# A minibinder against the strand and helix of a DUF211 protein

An arginine stands out from a β-strand of the target, a DUF211 domain-containing protein from Gammaproteobacteria. A 94-residue minibinder pairs its first strand with that strand, sets its second helix against a neighbouring target helix, and reaches the ends of the site with its loops. All structures and binding effects described here are computed rather than measured.

Target sequence: MTHIKRLLLDILKPHHPDVIDFSKALARTGNCQVRLTVAEIDARTETLQVEIKGDSIDYEQIQAAIAEMGASIHSIDVVEVEHNAADRD

Starting binder: DNVKLPGAKFELHILIGDVSEEEHERLLKEFLEGYEKAMKFIEENVKSERGKEALKKIMEALRESVEKETDIAYVYFRIEVKGKVYEFEVNAYN

Backbone model:
């Protein structure tokens, strides 16, 4: 089974929720670790680079959470996957 | 109008966990010490008044969250301005 282990996303976010609430919401929703960098703040939006790491990331769930907070994914810069062969040594 | 953070970077990493009231109080006490140093670092090293305000607002939001949220188990942040770095971490569990 193939699992997404890491995503690096370029995200355009409205000013609310703030980056702290945004980070916590993603971490809770995805049961994952979130590391973000604030690259630019303008009058209406903030540009973020968001790294998400986990054992099996549900991209659709992450995408939905981002959209629910009014943000958009501008690009997916990294997708890191792993094929699970644990049942076969 | 718009604020770019050229030559400045803010990184954030928060872990959510099962944290006791006592662990939260200890984490908060340590965080506030780092917060005060971070605010001084921003004041001393960021020349742009808009950049200074933007970074301080992020730090103020972080402080408010740490004060109000009892399930924060780990906080890391890093502020880099023109090659100078202030970096902070605290863990609720030691």
């Amino acid at each position: 089974m193939t699992h997404i282990k890491r995503l690096l996303l370029d995200i355009l976010k409205p000013h609310h929720p703030d980056v702290i609430d945004f980070s916590k919401a993603l971490a809770r929703t995805g049961n994952c670790q979130v590391r973000l960098t604030v690259a630019e703040i303008d009058a209406r939006t903030e540009t973020l680079q968001v790294e998400i790491k986990g054992d099996s990331i549900d991209y659709e769930q992450i995408q939905a959470a981002i959209a629910e907070m009014g943000a958009s994914i501008h690009s997916i810069d990294v997708v890191e996957v792993e094929h699970n062969a644990a049942d076969r040594d | 109008d718009n604020v770019k953070l050229p030559g400045a970077k803010f990184e954030l990493h928060i872990l959510i966990g099962d944290v006791s009231e006592e662990e939260h109080e200890r984490l908060l006490k340590e965080f506030l010490e780092g917060y005060e140093k971070a605010m001084k670092f921003i004041e001393e090293n960021v020349k742009s008044e808009r950049g200074k305000e933007a970074l301080k607002k992020i730090m103020e939001a972080l402080r408010e969250s740490v004060e109000k949220e009892t399930d924060i188990a780990y906080v890391y942040f890093r502020i880099e301005v023109k090659g100078k770095v202030y970096e902070f971490e605290v863990n609720a569990y030691n």

Each mutant is compared with the parent sequence, meaning the best design so far. Mutations are always in the binder.

## The helix face and the paired strands

For Ile58 to Val, in the binder's second helix, the model predicts impaired binding. Isoleucine rests against the target's Val19 and Val38, and valine is one carbon smaller, so it may fill that hydrophobic space less well. The mutant cannot be placed reliably on the target, which leaves this an inference.

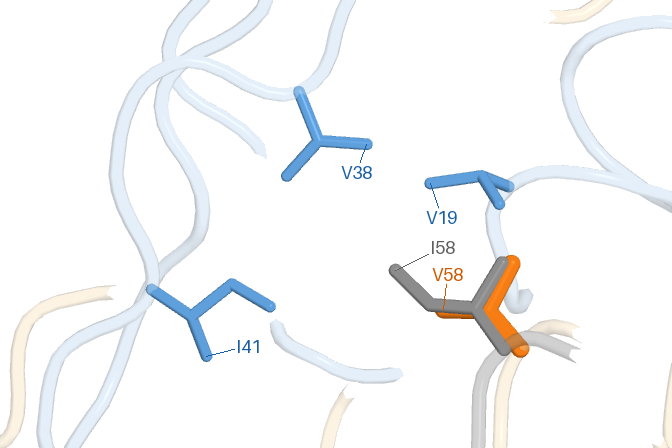
Ile58 to Val, with the old side chain in gray, the new one in orange and target Val19, Val38 and Ile41 in blue. Only one of the repeated predictions is pictured each time, with dashes for its possible hydrogen bonds; some don't hold up in repeat predictions, and the text doesn't count them.

Compared with the parent sequence, the binder carrying Phe10 to Leu shows essentially no change in predicted affinity. This first-strand residue keeps its backbone hydrogen bond to target Val38, a bond that needs no aromatic ring. Binder Leu5 gains contact with target Ile41, but the parent sequence stays.

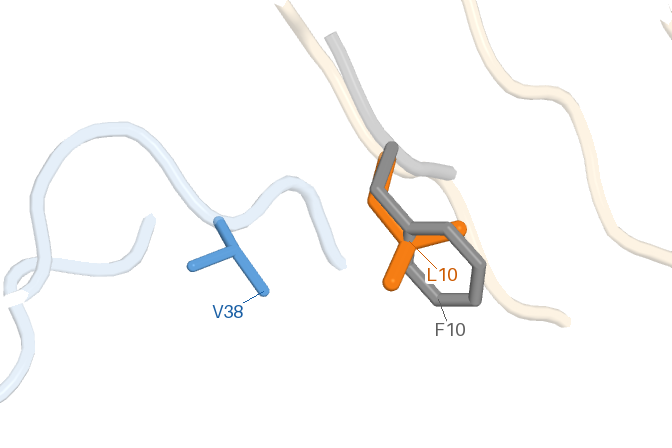
Phe10 to Leu, beside target Val38.

If Asp71 is changed to Tyr, the binder is expected to bind worse. This loop aspartate forms a salt bridge with target Arg28, which neutral tyrosine cannot do. Lost charge pairing is a plausible cause, though the mutant's position is too uncertain to check.

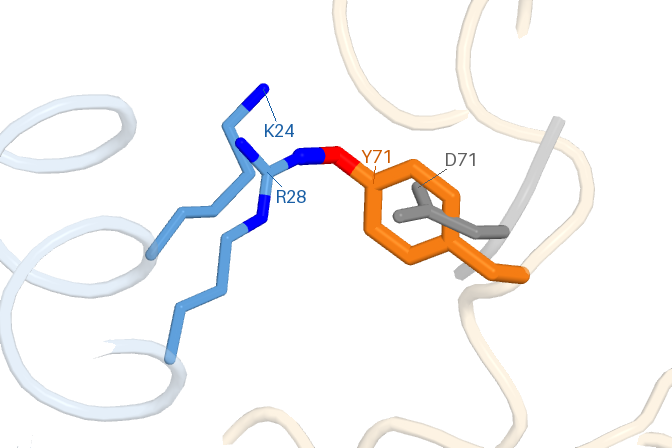
Asp71 to Tyr, with target Lys24 and Arg28.

According to the prediction, the Leu62 to Val mutant binds worse than the parent sequence. Leucine reaches from the second helix to target Ile20. Valine is shorter and, being β-branched, less suited to a helix. Either could matter, and there is no dependable model of this complex to decide between them.

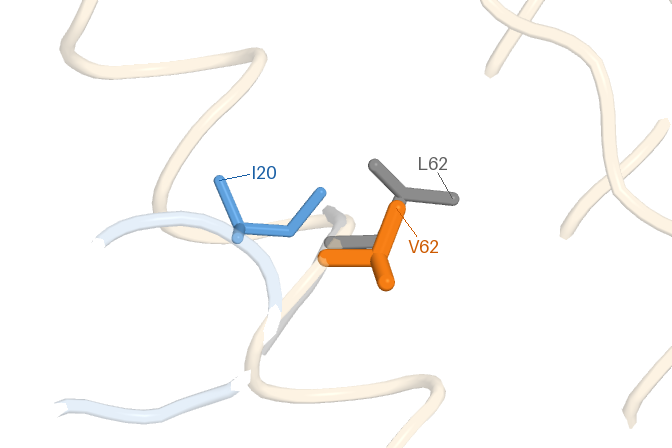
Leu62 to Val, near target Ile20.

The His13 to Leu mutant is computed to bind far more strongly than the parent sequence. Histidine, on the first strand, hydrogen-bonds to target Arg35, the arginine introduced above. Leucine lies against it instead, while binder Glu11 gains both packing and a salt bridge with it. Arginine has a hydrocarbon stem and a charged tip, and this arrangement probably serves both. Leu13 is carried forward.

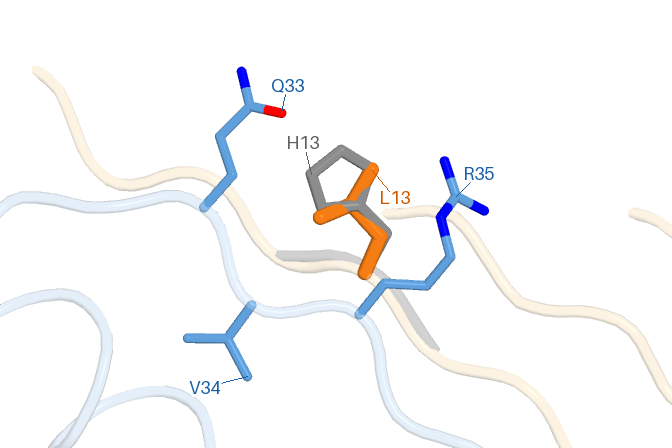
His13 to Leu, alongside target Gln33, Val34 and Arg35.

## The loops at either end

For Val3 to Tyr together with Glu69 to Tyr, the model predicts greatly impaired binding. In the N-terminal loop, Tyr3 settles against target Ile41, which valine only grazes. In the loop after the second helix, Tyr69 touches target Lys24 and hydrogen-bonds to Asp21, but gives up glutamate's salt bridges to Lys24 and Arg28. Binder Ser65 also loses its hydrogen bond to Lys24. The missing charge is a likely cause, although neither mutation is tested alone.

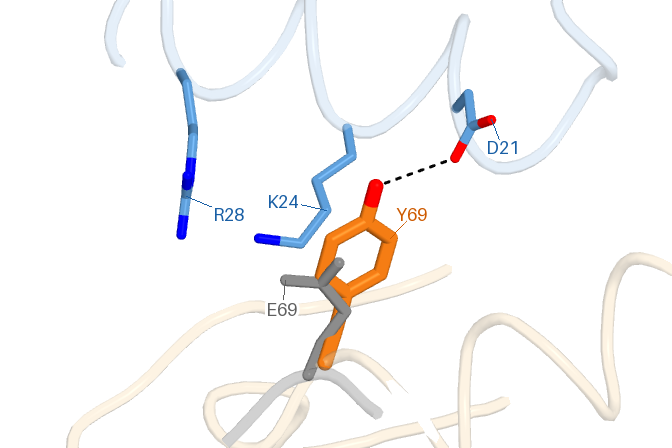
Glu69 to Tyr, with target Asp21, Lys24 and Arg28.

Relative to the parent sequence, the binder carrying Val3 to Ile shows about the same predicted affinity. Valine's slight contact with target Glu40 and Ile41 gives way to a backbone hydrogen bond with Ile41. A new bond in a model need not bring an advantage, and Val3 stays.

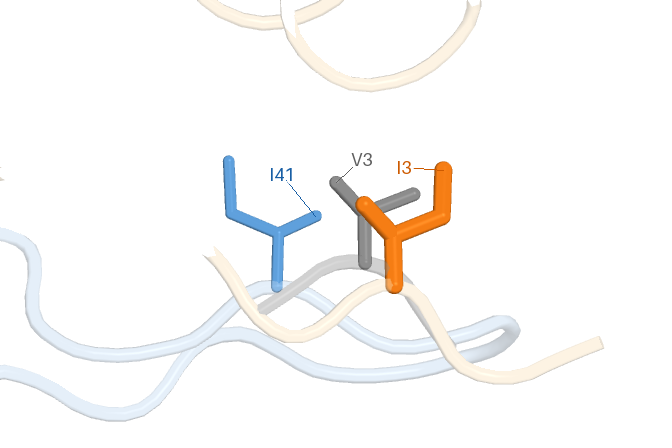
Val3 to Ile, beside target Ile41.

If Lys4 is changed to Ile, the binder is expected to bind better. Lysine leans on target Glu40, whereas isoleucine packs against Ile41 and Asp42 and makes a backbone hydrogen bond to Ile41. Binder Leu5 also comes to rest on Ile41. A β-branched residue favors an extended backbone, which may help seat this loop. Ile4 joins the parent sequence.

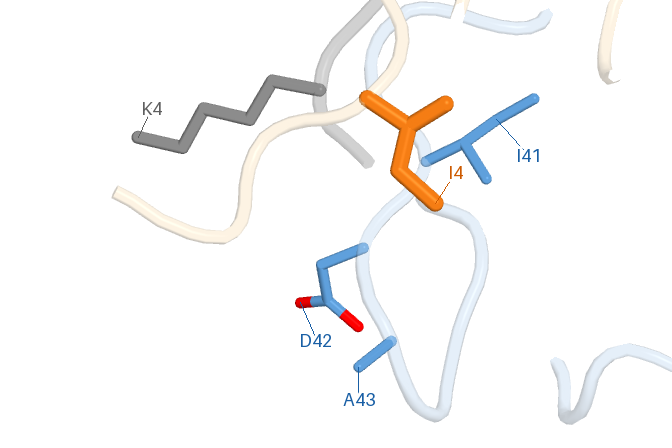
Lys4 to Ile, with the old binder laid onto the new pose near target Ile41, Asp42 and Ala43.

## Along the target strand and into its loop

According to the prediction, the Leu13 to Gly mutant binds far worse than the parent sequence. Glycine hardly reaches target Val34 and Arg35. Binder Glu11 loses its packing and salt bridge with Arg35 and meets target Thr37 instead, while binder Tyr76 gains contact with the arginine. Removing leucine's surface probably undoes the arrangement around Arg35, and glycine may also loosen the strand.

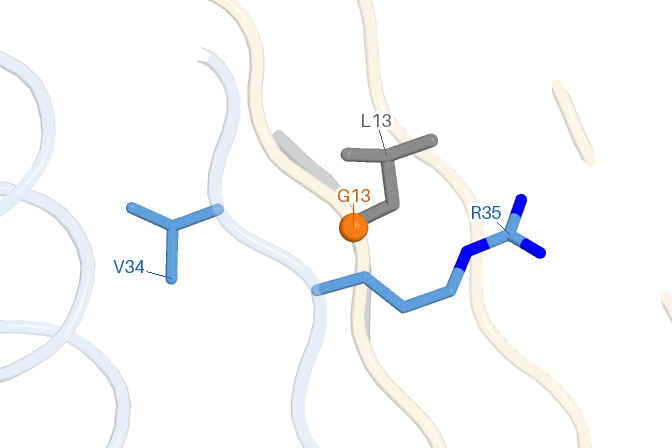
Leu13 to Gly, with target Val34 and Arg35.

The mutant combining Glu11 to Arg and Leu13 to Asp is computed to bind far less strongly than the parent sequence. Asp13 forms a salt bridge with target Arg35, but Arg11 now puts a positive charge beside that same arginine. Binder Lys9 also loses contact with target Thr37. Repulsion and the loss of leucine's hydrophobic surface could both contribute.

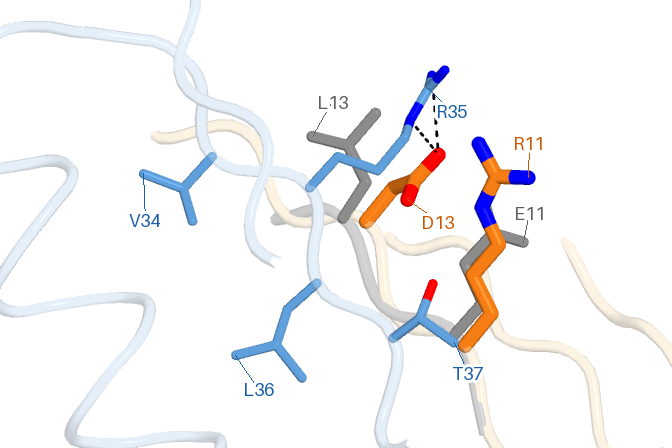
Glu11 to Arg and Leu13 to Asp, along target Val34, Arg35, Leu36 and Thr37.

For Leu5 to Arg, the model predicts impaired binding. Leucine packs against target Ile41, while arginine only skims Glu40 and Ile41. Binder Ile4 loses contact with target Asp42, although Asn2 gains a backbone hydrogen bond to target Ala43. Despite the acidic residues nearby, hydrophobic packing seems more useful here than positive charge.

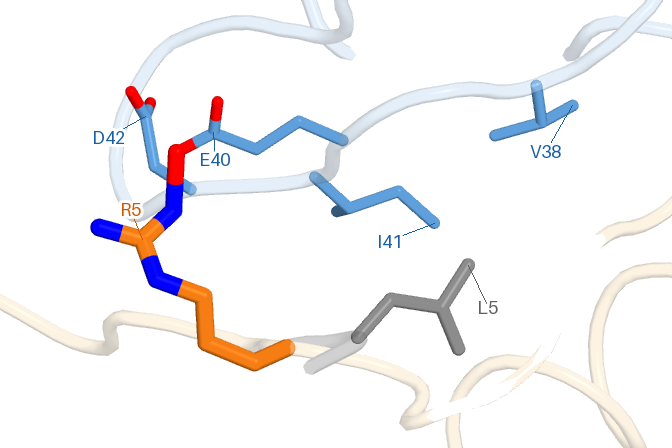
Leu5 to Arg, near target Val38, Glu40, Ile41 and Asp42.

Compared with the parent sequence, the binder carrying Asn2 to Ser shows no real change in predicted affinity. Asparagine brushes target residues Ile41 to Ala43, and serine sits against Asp42. So near the chain's end, either small polar residue appears to serve, and Asn2 stays.

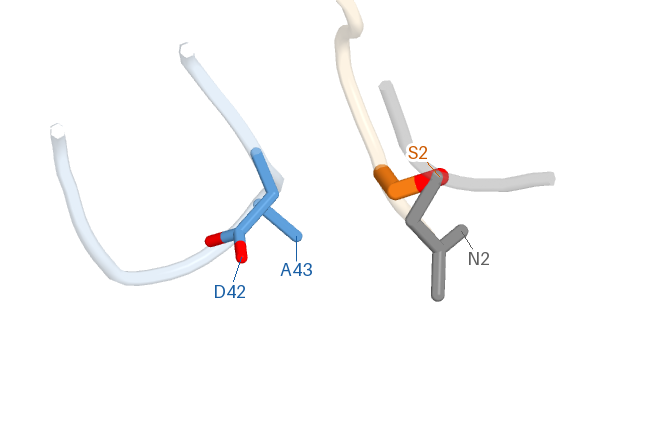
Asn2 to Ser, beside target Asp42 and Ala43.

## Against the target helix

If Leu12 is changed to Phe and Glu69 to Trp, the binder is expected to bind far worse. On the first strand, Phe12 keeps leucine's contact with target Ile20 and its backbone hydrogen bond to Leu36, and adds packing against Val19, Ser23 and Leu36. Trp69 still touches target Lys24, but the salt bridges to Lys24 and Arg28 disappear, as does the hydrogen bond from binder Ser65. Lost charge is again a suspect, though crowding by the phenyl ring cannot be excluded.

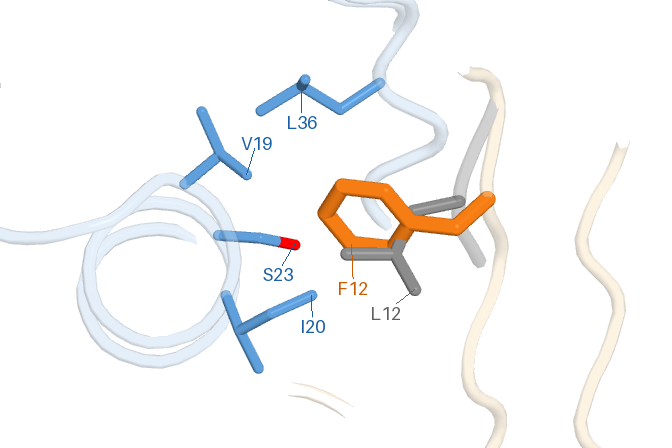
Leu12 to Phe, among target Val19, Ile20, Ser23 and Leu36.

According to the prediction, the Ile58 to Tyr mutant binds much as the parent sequence does. Tyrosine keeps the contact with target Val19, extends to Val38, Ile41 and Glu46, and hydrogen-bonds to Glu46. Binder Lys9 loses contact with target Thr37. Taken with the earlier valine mutant, this suggests that position 58 tolerates added bulk better than trimming. Ile58 is retained.

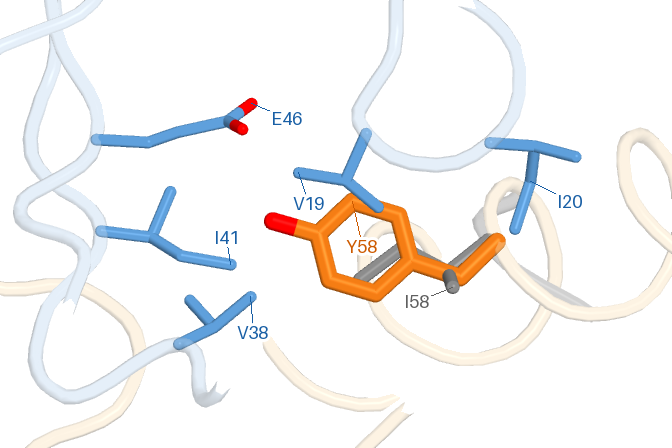
Ile58 to Tyr, with target Val19, Ile20, Val38, Ile41 and Glu46.

The mutant combining Leu12 to Val and Ile16 to Phe is computed to bind more strongly than the parent sequence. Val12 preserves the contact with target Ile20 and the backbone bond to Leu36, and now packs against Leu36 too. Farther along the strand, Ile16 scarcely meets target Arg28, whereas Phe16 lies against both Lys24 and Arg28. Binder Ile58 and Ser65 gain packing with target Ile20 and Lys24, respectively, while Lys9 leaves target Thr37. Valine suits a strand, and an aromatic ring suits long cationic side chains, so either mutation may help. Both are carried forward.

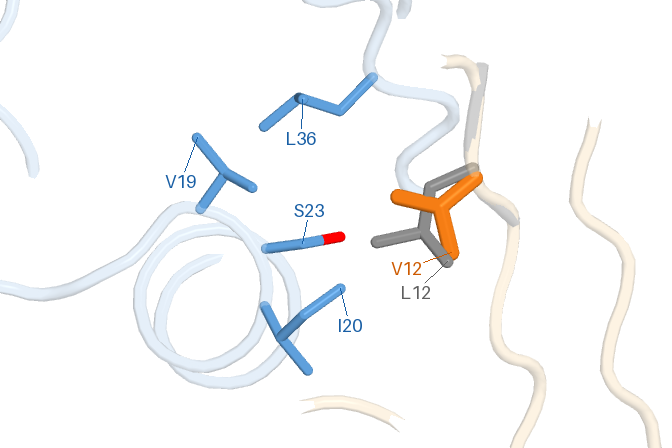
Leu12 to Val, among target Val19, Ile20, Ser23 and Leu36.

## Around the rim

For Lys9 to Leu, the model predicts essentially unaltered binding. Lysine, early in the first strand, has only a glancing contact with target Val38, and leucine rests on Ala39. That small surface may offer little to bury, and Lys9 stays.

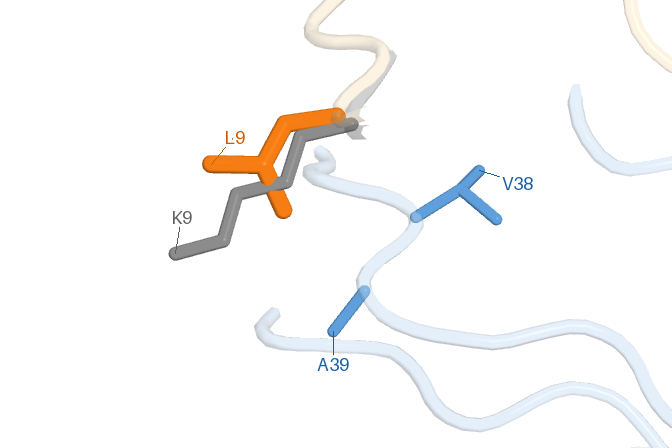
Lys9 to Leu, beside target Val38 and Ala39.

Relative to the parent sequence, the binder carrying Ile4 to Leu shows about the same predicted affinity. Leucine loses contact with target Asp42 but keeps the packing and backbone hydrogen bond with Ile41. Hydrophobic contact with Ile41 therefore seems to matter more than β-branching. Ile4 remains.

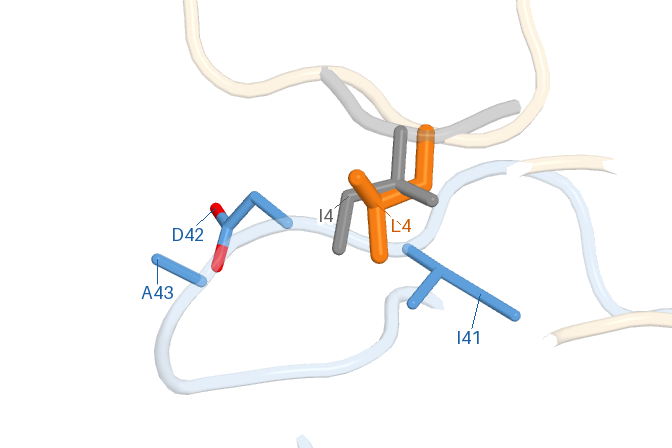
Ile4 to Leu, near target Ile41, Asp42 and Ala43.

If Glu69 is changed to Asp, the binder is expected to bind about equally well. The shorter side chain no longer packs against target Lys24, yet keeps the salt bridges to Lys24 and Arg28. This supports the inference that charge counts for more than length here. The parent sequence keeps Glu69.

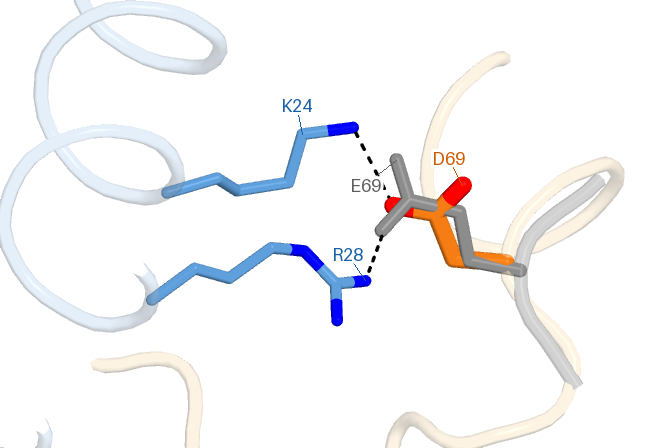
Glu69 to Asp, with target Lys24 and Arg28.

## The interface as a whole

The best design carries Lys4 to Ile, Leu12 to Val, His13 to Leu and Ile16 to Phe. It is predicted to bind far better than the starting binder, and its interface is modelled with confidence.

Final binder: DNVILPGAKFEVLILFGDVSEEEHERLLKEFLEGYEKAMKFIEENVKSERGKEALKKIMEALRESVEKETDIAYVYFRIEVKGKVYEFEVNAYN

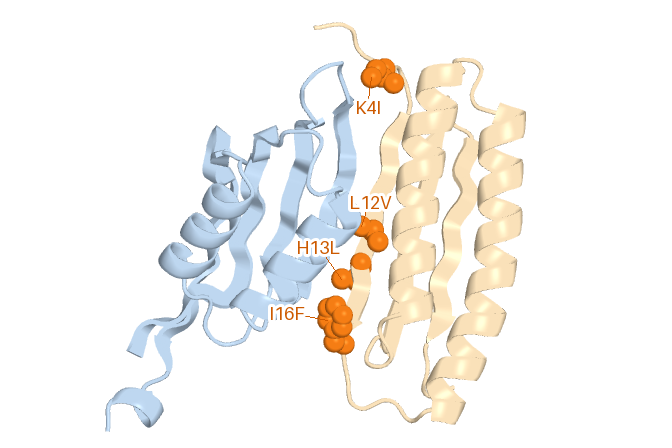
The final complex, with the target in pale blue, the binder in pale orange and side chains that differ from the start as orange spheres.

The predictions favor a binder strand that pairs with target Val38 and Leu36 through the backbone of positions 10 and 12. On that strand, the clearest preference is for leucine at 13 against target Arg35, with Glu11 supplying the opposite charge. Valine at 12 and phenylalanine at 16 are favored as a pair against the target helix.

Elsewhere, the predictions favor hydrophobic side chains at binder positions 4 and 5 against target Ile41, side chains larger than valine at 58 and 62 against target Val19 and Ile20, and acidic residues at 69 and 71 facing the patch formed by target Lys24 and Arg28. They disfavor glycine at 13, arginine at 5, arginine at 11 combined with aspartate at 13, and every tested mutant that trades the acid at 69 or 71 for an aromatic ring.